The surface that this nanobody covered was a stretch of exposed loop beside a helix, with nonpolar side chains and accessible backbone in the middle and charged residues around the rim. It belongs to the target, a phosphoribosyltransferase domain-containing protein from a bioreactor metagenome. Every structure and binding outcome here came from computation, with no experimental measurement behind it.

Target sequence: MSSFWQLLIDIFFPPVCIECRQRISAGVLCPSCRKKLQDFRILQPRTYSCPDIESICLFYRYDAGIKEALHEVKFHGKKRLLAAMAEEMSILETPKRVCAMWNLPENIVVVPIPTDRKRVAQRGYDVPQGIFSEWSQEQGFIWLEALARIRSTQPQYGLDRSNRRKNVRGCFNTIRDIRGKSILLVDDIFTSGATAEEAAHILRKQGASNVWAIAFAGGADNDK

Starting nanobody, numbered sequentially rather than by an antibody scheme: QVQLVESGGGLVQAGGSLRLACIASGRTLNLVTYAWFRQAPGKEREFVAAINLYDGSTYYGESVKGRFTISRDNAKNTVYLQMNRLKPEDTAVYFCAATYYVSDAPYKESRYKFWGQGTQVTVSS

In silico complex, binder last:
């Protein structure tokens, strides 16, 4: 869309912070709400039973306006909101910092964790791809859709820890050659680690060397 | 950033051959999908061929299948389009495009982040 049409849209439908409704210029949060909801954490994979993952990083607490934004894009087809969430990846400095801290190889391969095919068909996009693919290209990383979901699962939200692991067991296959590759898994929401570990497990089983993971949001409340 | 420069265009008689080269410079390490598109005067840009360097897969538009070959030789930052049995309808500006994205839909222009300026190919009767 040309800059002229974007200007007209912004005059009549100004972007607002999803948390406090202040007018904003980019992303989904104003600077104050971003500071409140940002939750930059490096997780120990052992604590989350993720033996196939080297390290895990979260950027936002899954709470308040972030939870609302994720709900809207996952269940109500809010494509403009999804694009605003992708802008958060560029506004935050922490995604670039964590890649440097982990000393990721230059040829790292970014792999999205796929969501339910029916939902993608209904809304016309996949949420992890929508959040991370532009950021991945800004880093000069290979974007590779190397995983397919081979059965439907119910949403992880609302399941206890045991049922989250059963829900995703065996739900992924690899559909691209990833032998010898270092992988950066990306997902929208990290909860118990079950989805991320299942994805990492199949990648490692199929010959991936190292797997790191990042997620847009995660909640300590659901970890318990 | 990334810069793509095409070369090898020119004038050729129908039935002849040309070899186009696309040379990439800048942050090229992870460029994994390259394509050629073409645009004849007064027409929309058309997909010609693509190569996925991640697994070696190649793709061709129906009008060029069997006549054109996309390849990469030992120069890591160079992709070629070999054009054989050229026809007057192959006359166009040929553009190289590239992306870090490994795509199953290489014919879509929107998949490509980086574009060259184009090289003219003219096929005379």
């Amino acid at each position: 869309m040309s800059s002229f049409w974007q200007l007209l849209i912004d005059i009549f439908f100004p972007p607002v912070c999803i948390e406090c409704r202040q007018r904003i210029s980019a992303g989904v949060l104003c600077p104050s709400c971003r500071k409140k909801l940002q939750d930059f954490r490096i997780l120990q994979p052992r604590t989350y039973s993720c033996p196939d993952i080297e390290s895990i990083c979260l950027f936002y607490r899954y709470d308040a306006g972030i939870k609302e934004a994720l709900h809207e894009v996952k269940f109500h087809g809010k494509k403009r909101l999804l694009a605003a969430m992708a802008e958060e990846m560029s506004i935050l400095e922490t995604p670039k910092r964590v890649c440097a801290m982990w000393n990721l190889p230059e040829n790292i391969v970014v792999v999205p964790i796929p969501t339910d095919r029916k939902r993608v068909a209904q809304r016309g996009y996949d949420v992890p791809q929508g959040i991370f693919s532009e950021w991945s290209q800004e880093q000069g990383f290979i974007w590779l859709e190397a995983l397919a979901r081979i059965r439907s699962t119910q949403p992880q939200y609302g399941l206890d820890r045991s049922n989250r692991r059963k829900n995703v067991r065996g739900c992924f296959n690899t559909i691209r050659d990833i032998r010898g590759k270092s992988i950066l898994l990306v997902d929208d929401i990290f909860t118990s680690g079950a989805t991320a570990e299942e994805a990492a497990h199949i990648l490692r089983k199929q010959g991936a060397s190292n797997v790191w993971a990042i997620a847009f949001a995660g909640g300590a409340d659901n970890d318990k | 950033q990334v810069q793509l420069v095409e070369s090898g265009g020119g004038l050729v008689q129908a039935g002849g051959s040309l070899r186009l080269a696309c040379i990439a410079s800048g942050r090229t390490l992870n460029l994994v999908t390259y394509a050629w598109f073409r645009q004849a005067p007064g027409k929309e840009r058309e997909f010609v061929a693509a190569i996925n360097l991640y697994d070696g897969s190649t793709y061709y538009g129906e009008s060029v299948k069997g006549r054109f070959t996309i390849s990469r030789d030992n120069a890591k930052n160079t992709v070629y389009l070999q054009m054989n049995r050229l026809k007057p309808e192959d006359t166009a500006v040929y553009f190289c495009a590239a992306t870090y994205y490994v795509s199953d839909a290489p014919y879509k222009e929107s998949r490509y982040k980086f574009w060259g300026q184009g090289t003219q190919v003219t096929v005379s009767s």

The binder's CDR3 loop initially paired its backbone with target Trp143, while CDR1 rested on target Ile142 and CDR2 on target Leu144. Each candidate was built from, and compared with, the best design so far, called the incumbent. All mutations were in the binder.

Following Asn30→Leu in CDR1, the first candidate was predicted to bind far more weakly. Asparagine had lain against target Ile142 and hydrogen-bonded to the backbone of Glu106 and Gly140. Leucine is similar in size but cannot make those bonds, which may be why the candidate could not be placed reliably on the target.

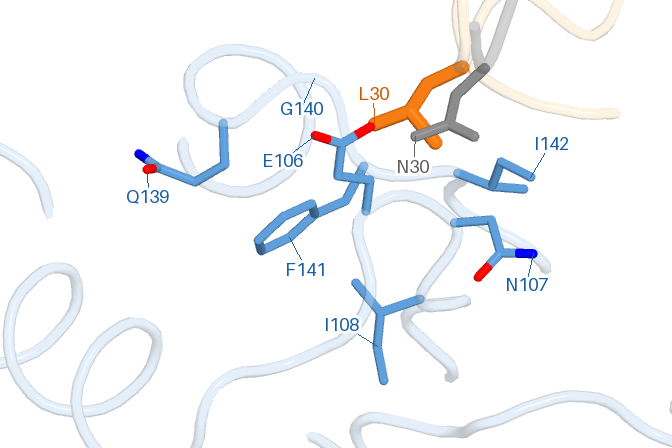
Asn30→Leu, overlaid on the earlier pose near target Glu106, Gly140 and Ile142, with the old side chain gray, the new one orange and target residues blue. These views use one predicted model apiece and draw its polar contacts as dashes; the discussion ignores those that don't recur across predictions.

The Asp104→Gln candidate, altered in CDR3, was modelled as binding less strongly than the incumbent. Aspartate had formed a salt bridge with target Arg176, whereas the longer, neutral glutamine only grazed Ile175 and Arg176. Losing the bridge without gaining a replacement bond was the likely cost.

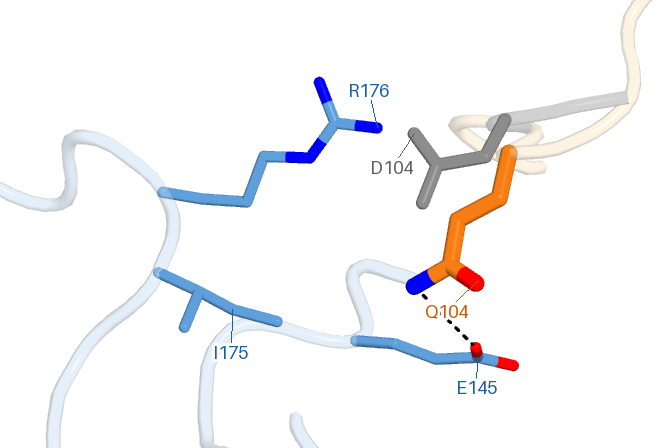
Asp104→Gln beside target Ile175 and Arg176.

With Thr99→Phe in CDR3, the predicted interaction suffered badly. Threonine had hydrogen-bonded to Gln137 on the target's helix, and the mutant had no trustworthy binding position. A large ring with no hydroxyl probably suited this polar spot poorly.

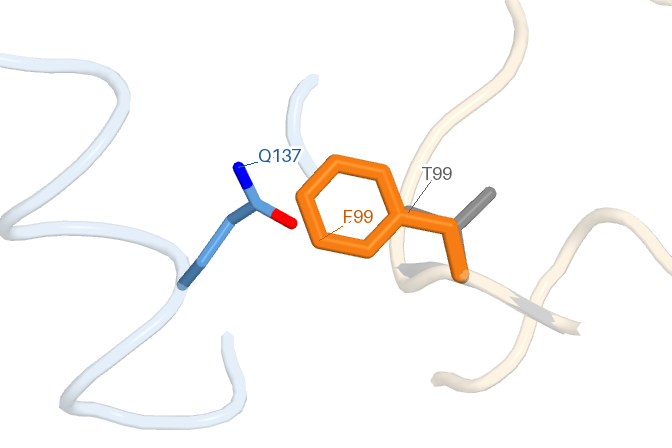
Thr99→Phe, overlaid on the earlier pose beside target Gln137.

Upon Tyr100→Arg in CDR3, the computed complex formed more readily. Arginine preserved tyrosine's contacts with target Gln137 and Gly140 and its backbone pairing with Trp143. It also reached Phe141 and bonded to Gln137 through its own backbone, suggesting that a long, flexible side chain fitted better than a ring. Elsewhere, binder Tyr101 and Val102 settled against target Glu145 and Arg176, respectively, while binder Arg27 lost its bond to the Gln139 backbone. This candidate became the incumbent.

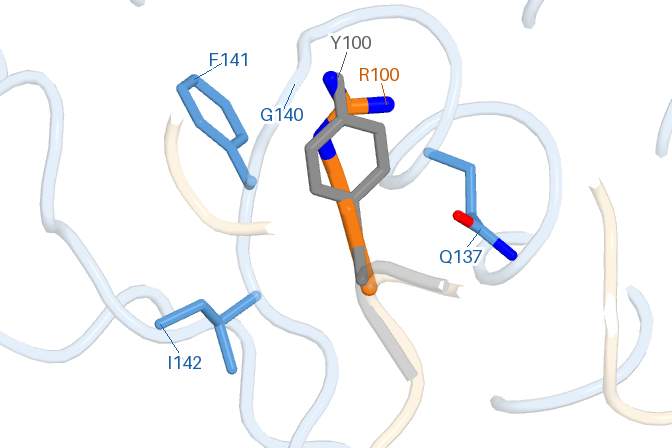
Tyr100→Arg among target Gln137, Gly140 and Phe141.

When Tyr54→Phe in CDR2 was combined with Ser103→Arg in CDR3, predicted recognition deteriorated sharply, and no dependable arrangement of the complex emerged. Tyrosine had pressed against target Leu144 and Lys181 and bonded to the Asp177 backbone, a bond that phenylalanine's side chain cannot make. Serine had just brushed target Arg176, so arginine there risked repulsion. Either mutation, or both, could have been responsible.

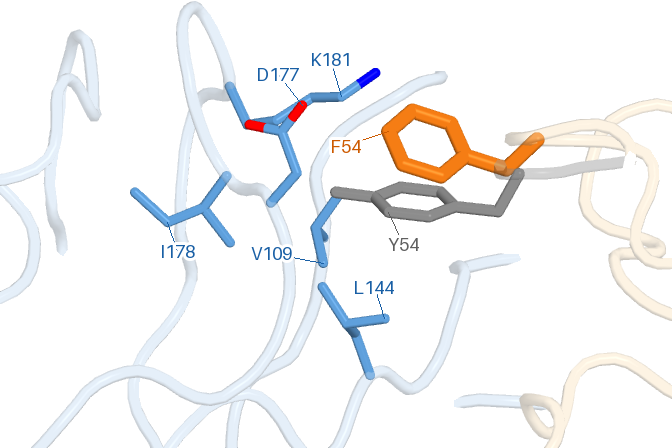
Tyr54→Phe, overlaid on the earlier pose near target Leu144, Asp177 and Lys181.

After Arg100→Ser, the binder was expected to hold the target more weakly. Serine maintained the backbone pairing with target Trp143 and bonded to the Phe141 backbone, but gave up arginine's packing across Gln137, Gly140 and Phe141. It seemed too short to cover the patch.

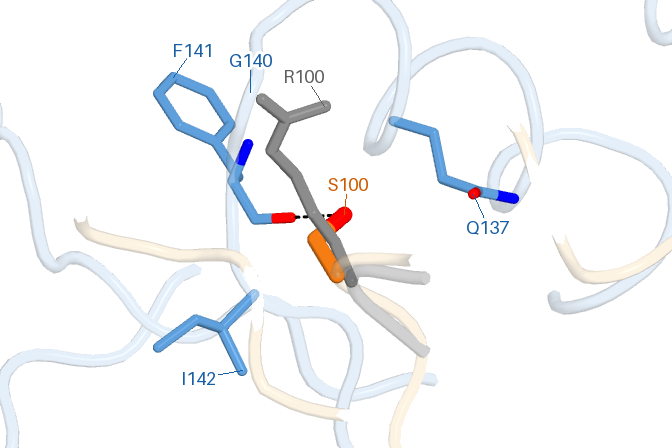
Arg100→Ser near target Gln137, Gly140 and Phe141.

The candidate carrying Asn52→Thr in CDR2 and Asp104→Asn was predicted to bind about as strongly as the incumbent. Both original residues only skimmed target Arg176 in the incumbent's model, so the earlier Asp104 salt bridge was apparently not a fixture. Thr52 made no lasting contact, while Asn104 hydrogen-bonded to Arg176 and, through its backbone, to Glu145. Binder Tyr101 meanwhile traded target Glu145 for Ser133 and Gln137. Gains and losses may have cancelled, and neither mutation was kept.

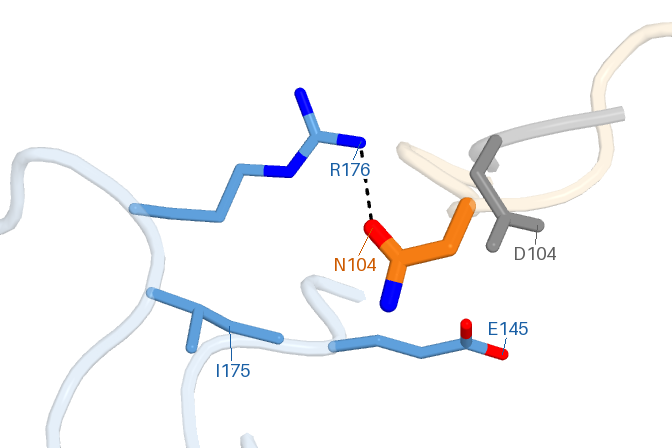
Asp104→Asn beside target Glu145 and Arg176.

With Leu29→Lys in CDR1, the modelled interaction benefited. Leucine had simply leaned on target Glu106, whereas lysine formed a salt bridge with it, plausibly a better use of an acidic neighbour. Binder Asn30 lost its bond to the Glu106 backbone, but the backbones of binder Val102 and Ser103 gained bonds to target Glu145 and Arg176, respectively. Lys29 joined Arg100 in the incumbent.

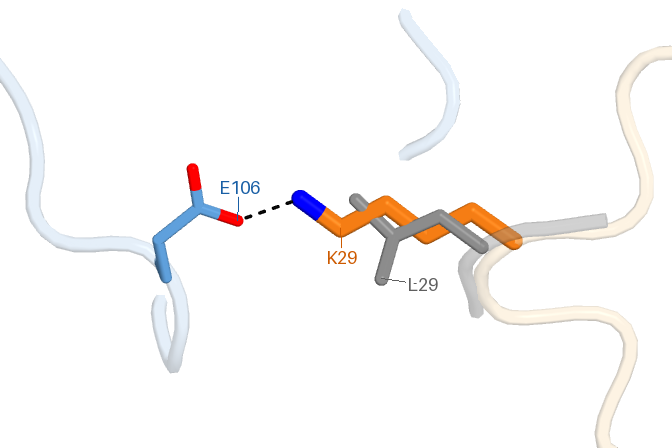
Leu29→Lys beside target Glu106.

Upon Arg27→Thr and Asn30→Thr together in CDR1, the complex was predicted to form less readily. Thr30 reproduced asparagine's bond to the target's Gly140 backbone and its contact with Ile142. Thr27 lost only arginine's glancing contacts with target Glu138, Gln139 and Gly140. Such small differences did not clearly explain the decline or assign it to either mutation.

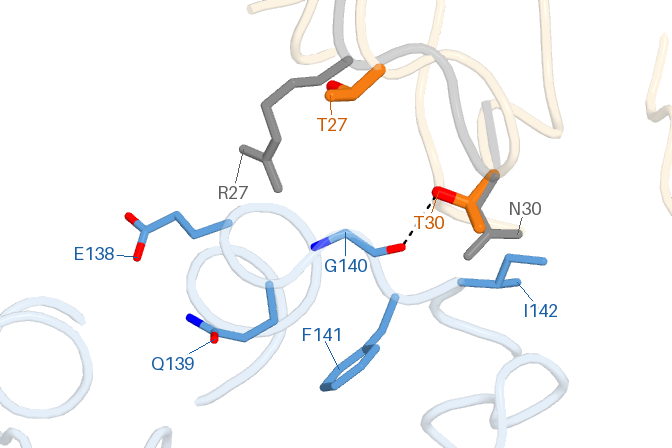
Arg27→Thr and Asn30→Thr along target Glu138 to Ile142.

When Arg100→Tyr restored the original residue, now alongside Lys29, computed recognition deteriorated greatly. The backbone pairing with target Trp143 survived, but this position lost its contact with Phe141 and its hydrogen bonding to Gln137. Binder Asn30 regained its bond to the Glu106 backbone and Tyr101 touched Gln137, apparently without making up the difference.

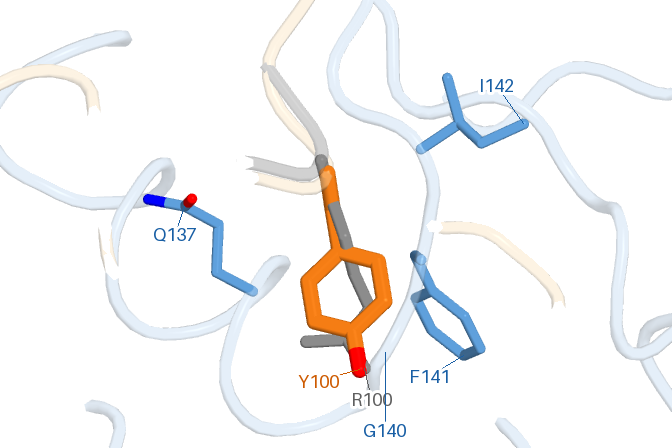
Arg100→Tyr among target Gln137, Gly140 and Phe141.

Following Asp55→Glu in CDR2, predicted binding was about as strong as before. Both acids formed a salt bridge with target Arg176, whose flexible side chain could presumably accommodate the extra length. The incumbent kept its aspartate.

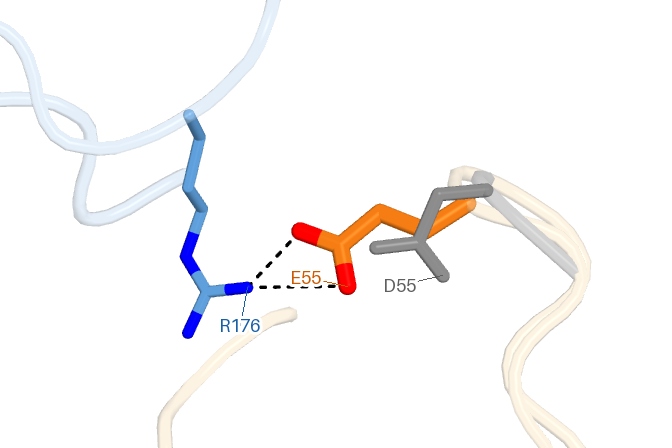
Asp55→Glu beside target Arg176.

The candidate combining Asn30→Thr with Arg100→Lys was modelled as binding far less strongly than the incumbent, and its placement on the target was uncertain. Thr30 had previously preserved the contacts with target Gly140 and Ile142, which cast some suspicion on lysine. It retains the charge but lacks the broad, flat tip that may have helped arginine cover Gln137, Gly140 and Phe141. It was never tested alone, however.

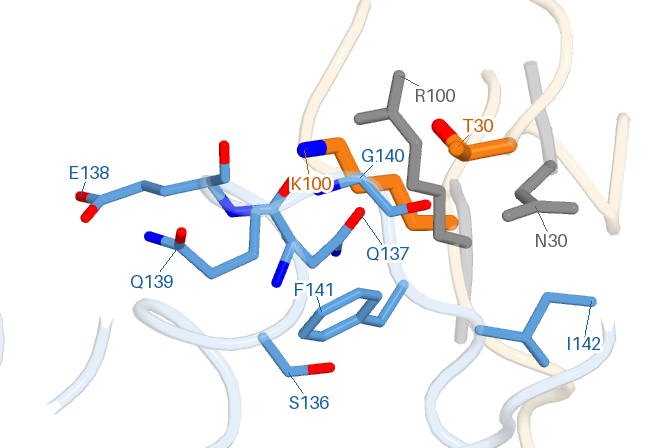
Asn30→Thr and Arg100→Lys, overlaid on the earlier pose near target Gln137, Gly140, Phe141 and Ile142.

With Tyr54→Trp and the CDR3 mutation Pro106→Phe, the predicted interaction improved. Tryptophan retained tyrosine's contacts with target Leu144, Lys181 and the Asp177 backbone, and its larger ring system reached nonpolar Val109 and Ile142. Neither residue at binder position 106 touched the target consistently. Binder Tyr101 gained a bond to Trp143 but stopped resting on Glu145, while binder Asp55 and Ser103 lost their links to Arg176. Both mutations entered the incumbent, their separate contributions unclear.

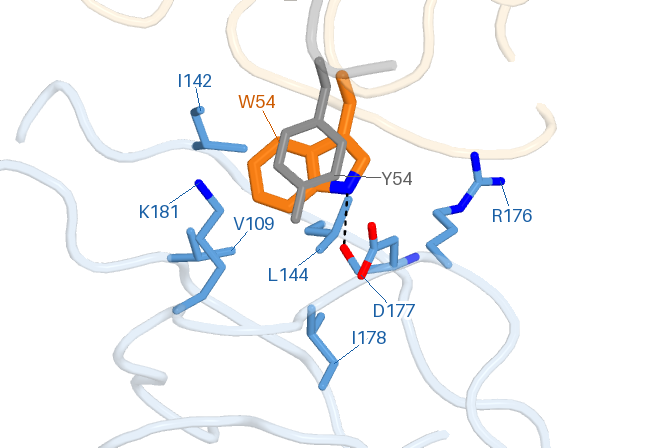
Tyr54→Trp among target Val109, Ile142, Leu144, Asp177 and Lys181.

Upon Trp54→Tyr, with Phe106 retained, the modelled complex formed about as readily. The contacts with target Val109 and Ile142 vanished, but the bond to the Asp177 backbone remained. Binder Arg100 gained a bond to Gln137, and Tyr101 shifted from target Gln129, Trp143 and Glu145 toward the Ser133 backbone and Gln137. Tryptophan's wider reach therefore could not by itself account for the preceding gain. Phe106 may have acted indirectly, though the contacts did not show how. The incumbent stayed.

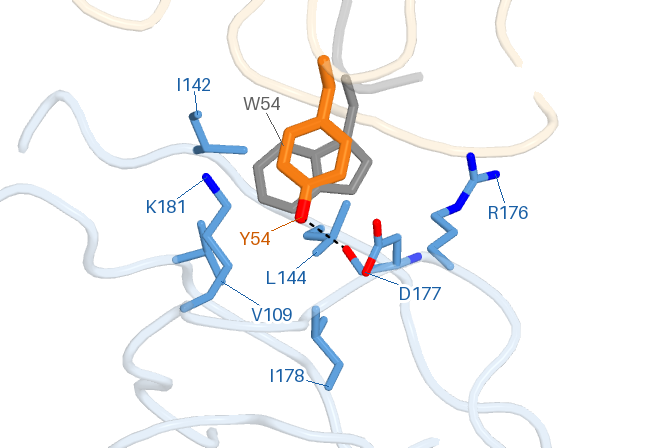
Trp54→Tyr near target Val109, Ile142, Leu144 and Asp177.

When Trp54→Tyr was paired with Lys108→Leu in CDR3, predicted recognition continued essentially unaltered. The contacts shifted just as they had with Trp54→Tyr alone. Neither lysine nor leucine at binder position 108 engaged the target steadily, which probably explained why that swap mattered little. Neither mutation was adopted.

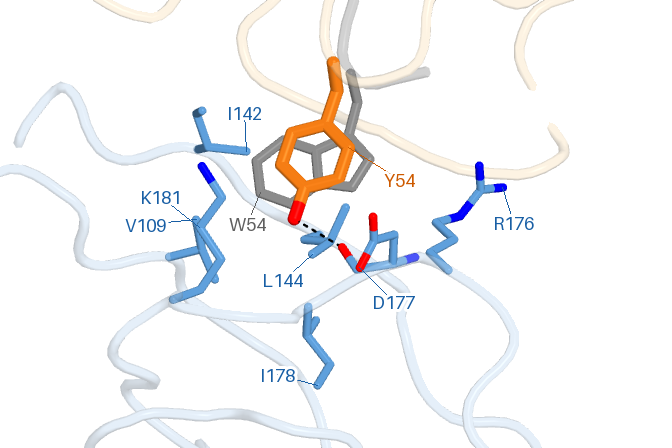
Trp54→Tyr, in the candidate also carrying Lys108→Leu, near target Leu144, Asp177 and Lys181.

The best design overall carried Leu29→Lys, Tyr54→Trp, Tyr100→Arg and Pro106→Phe. Its interface was modelled with confidence, and it was predicted to bind far better than the starting nanobody.

Final sequence: QVQLVESGGGLVQAGGSLRLACIASGRTKNLVTYAWFRQAPGKEREFVAAINLWDGSTYYGESVKGRFTISRDNAKNTVYLQMNRLKPEDTAVYFCAATRYVSDAFYKESRYKFWGQGTQVTVSS

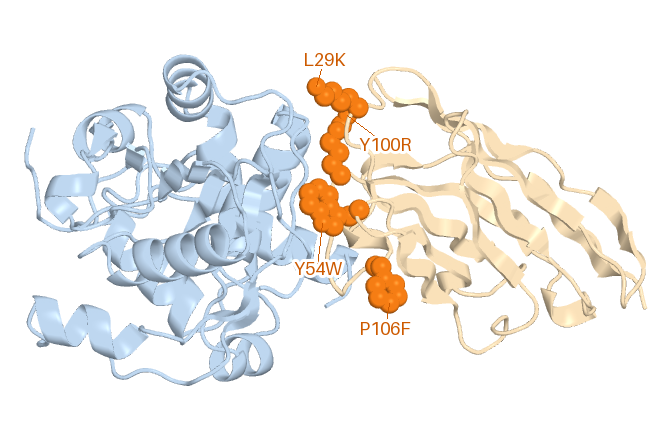
The whole final complex, with the target pale blue, the binder pale orange and side chains that differ from the start shown as orange spheres.

For this target, the predictions favored a CDR3 that paired the backbones of binder positions 100 and 102 with target Trp143 and Glu145, with arginine at 100 covering Gln137, Gly140 and Phe141. They favored small hydrogen-bonding side chains nearby: Thr99 facing target Gln137, and Asn30 facing the Gly140 backbone. At binder position 54, an aromatic residue able to bond to the target's Asp177 backbone served well, whether tyrosine or tryptophan, with Phe106 a possible indirect help.

Around the rim, the models favored complementary charge, most clearly binder Lys29 against target Glu106. The final interface also paired binder Asp104, Arg111 and Lys113 with target Arg176, Glu145 and Glu134, respectively, although the last two binder positions were never varied. The predictions argued against leucine at binder position 30, phenylalanine at 99, serine or tyrosine at 100 and glutamine at 104. More tentatively, since these were only tested in pairs, they also discouraged phenylalanine at 54, arginine at 103, lysine at 100 and threonine at 27 or 30.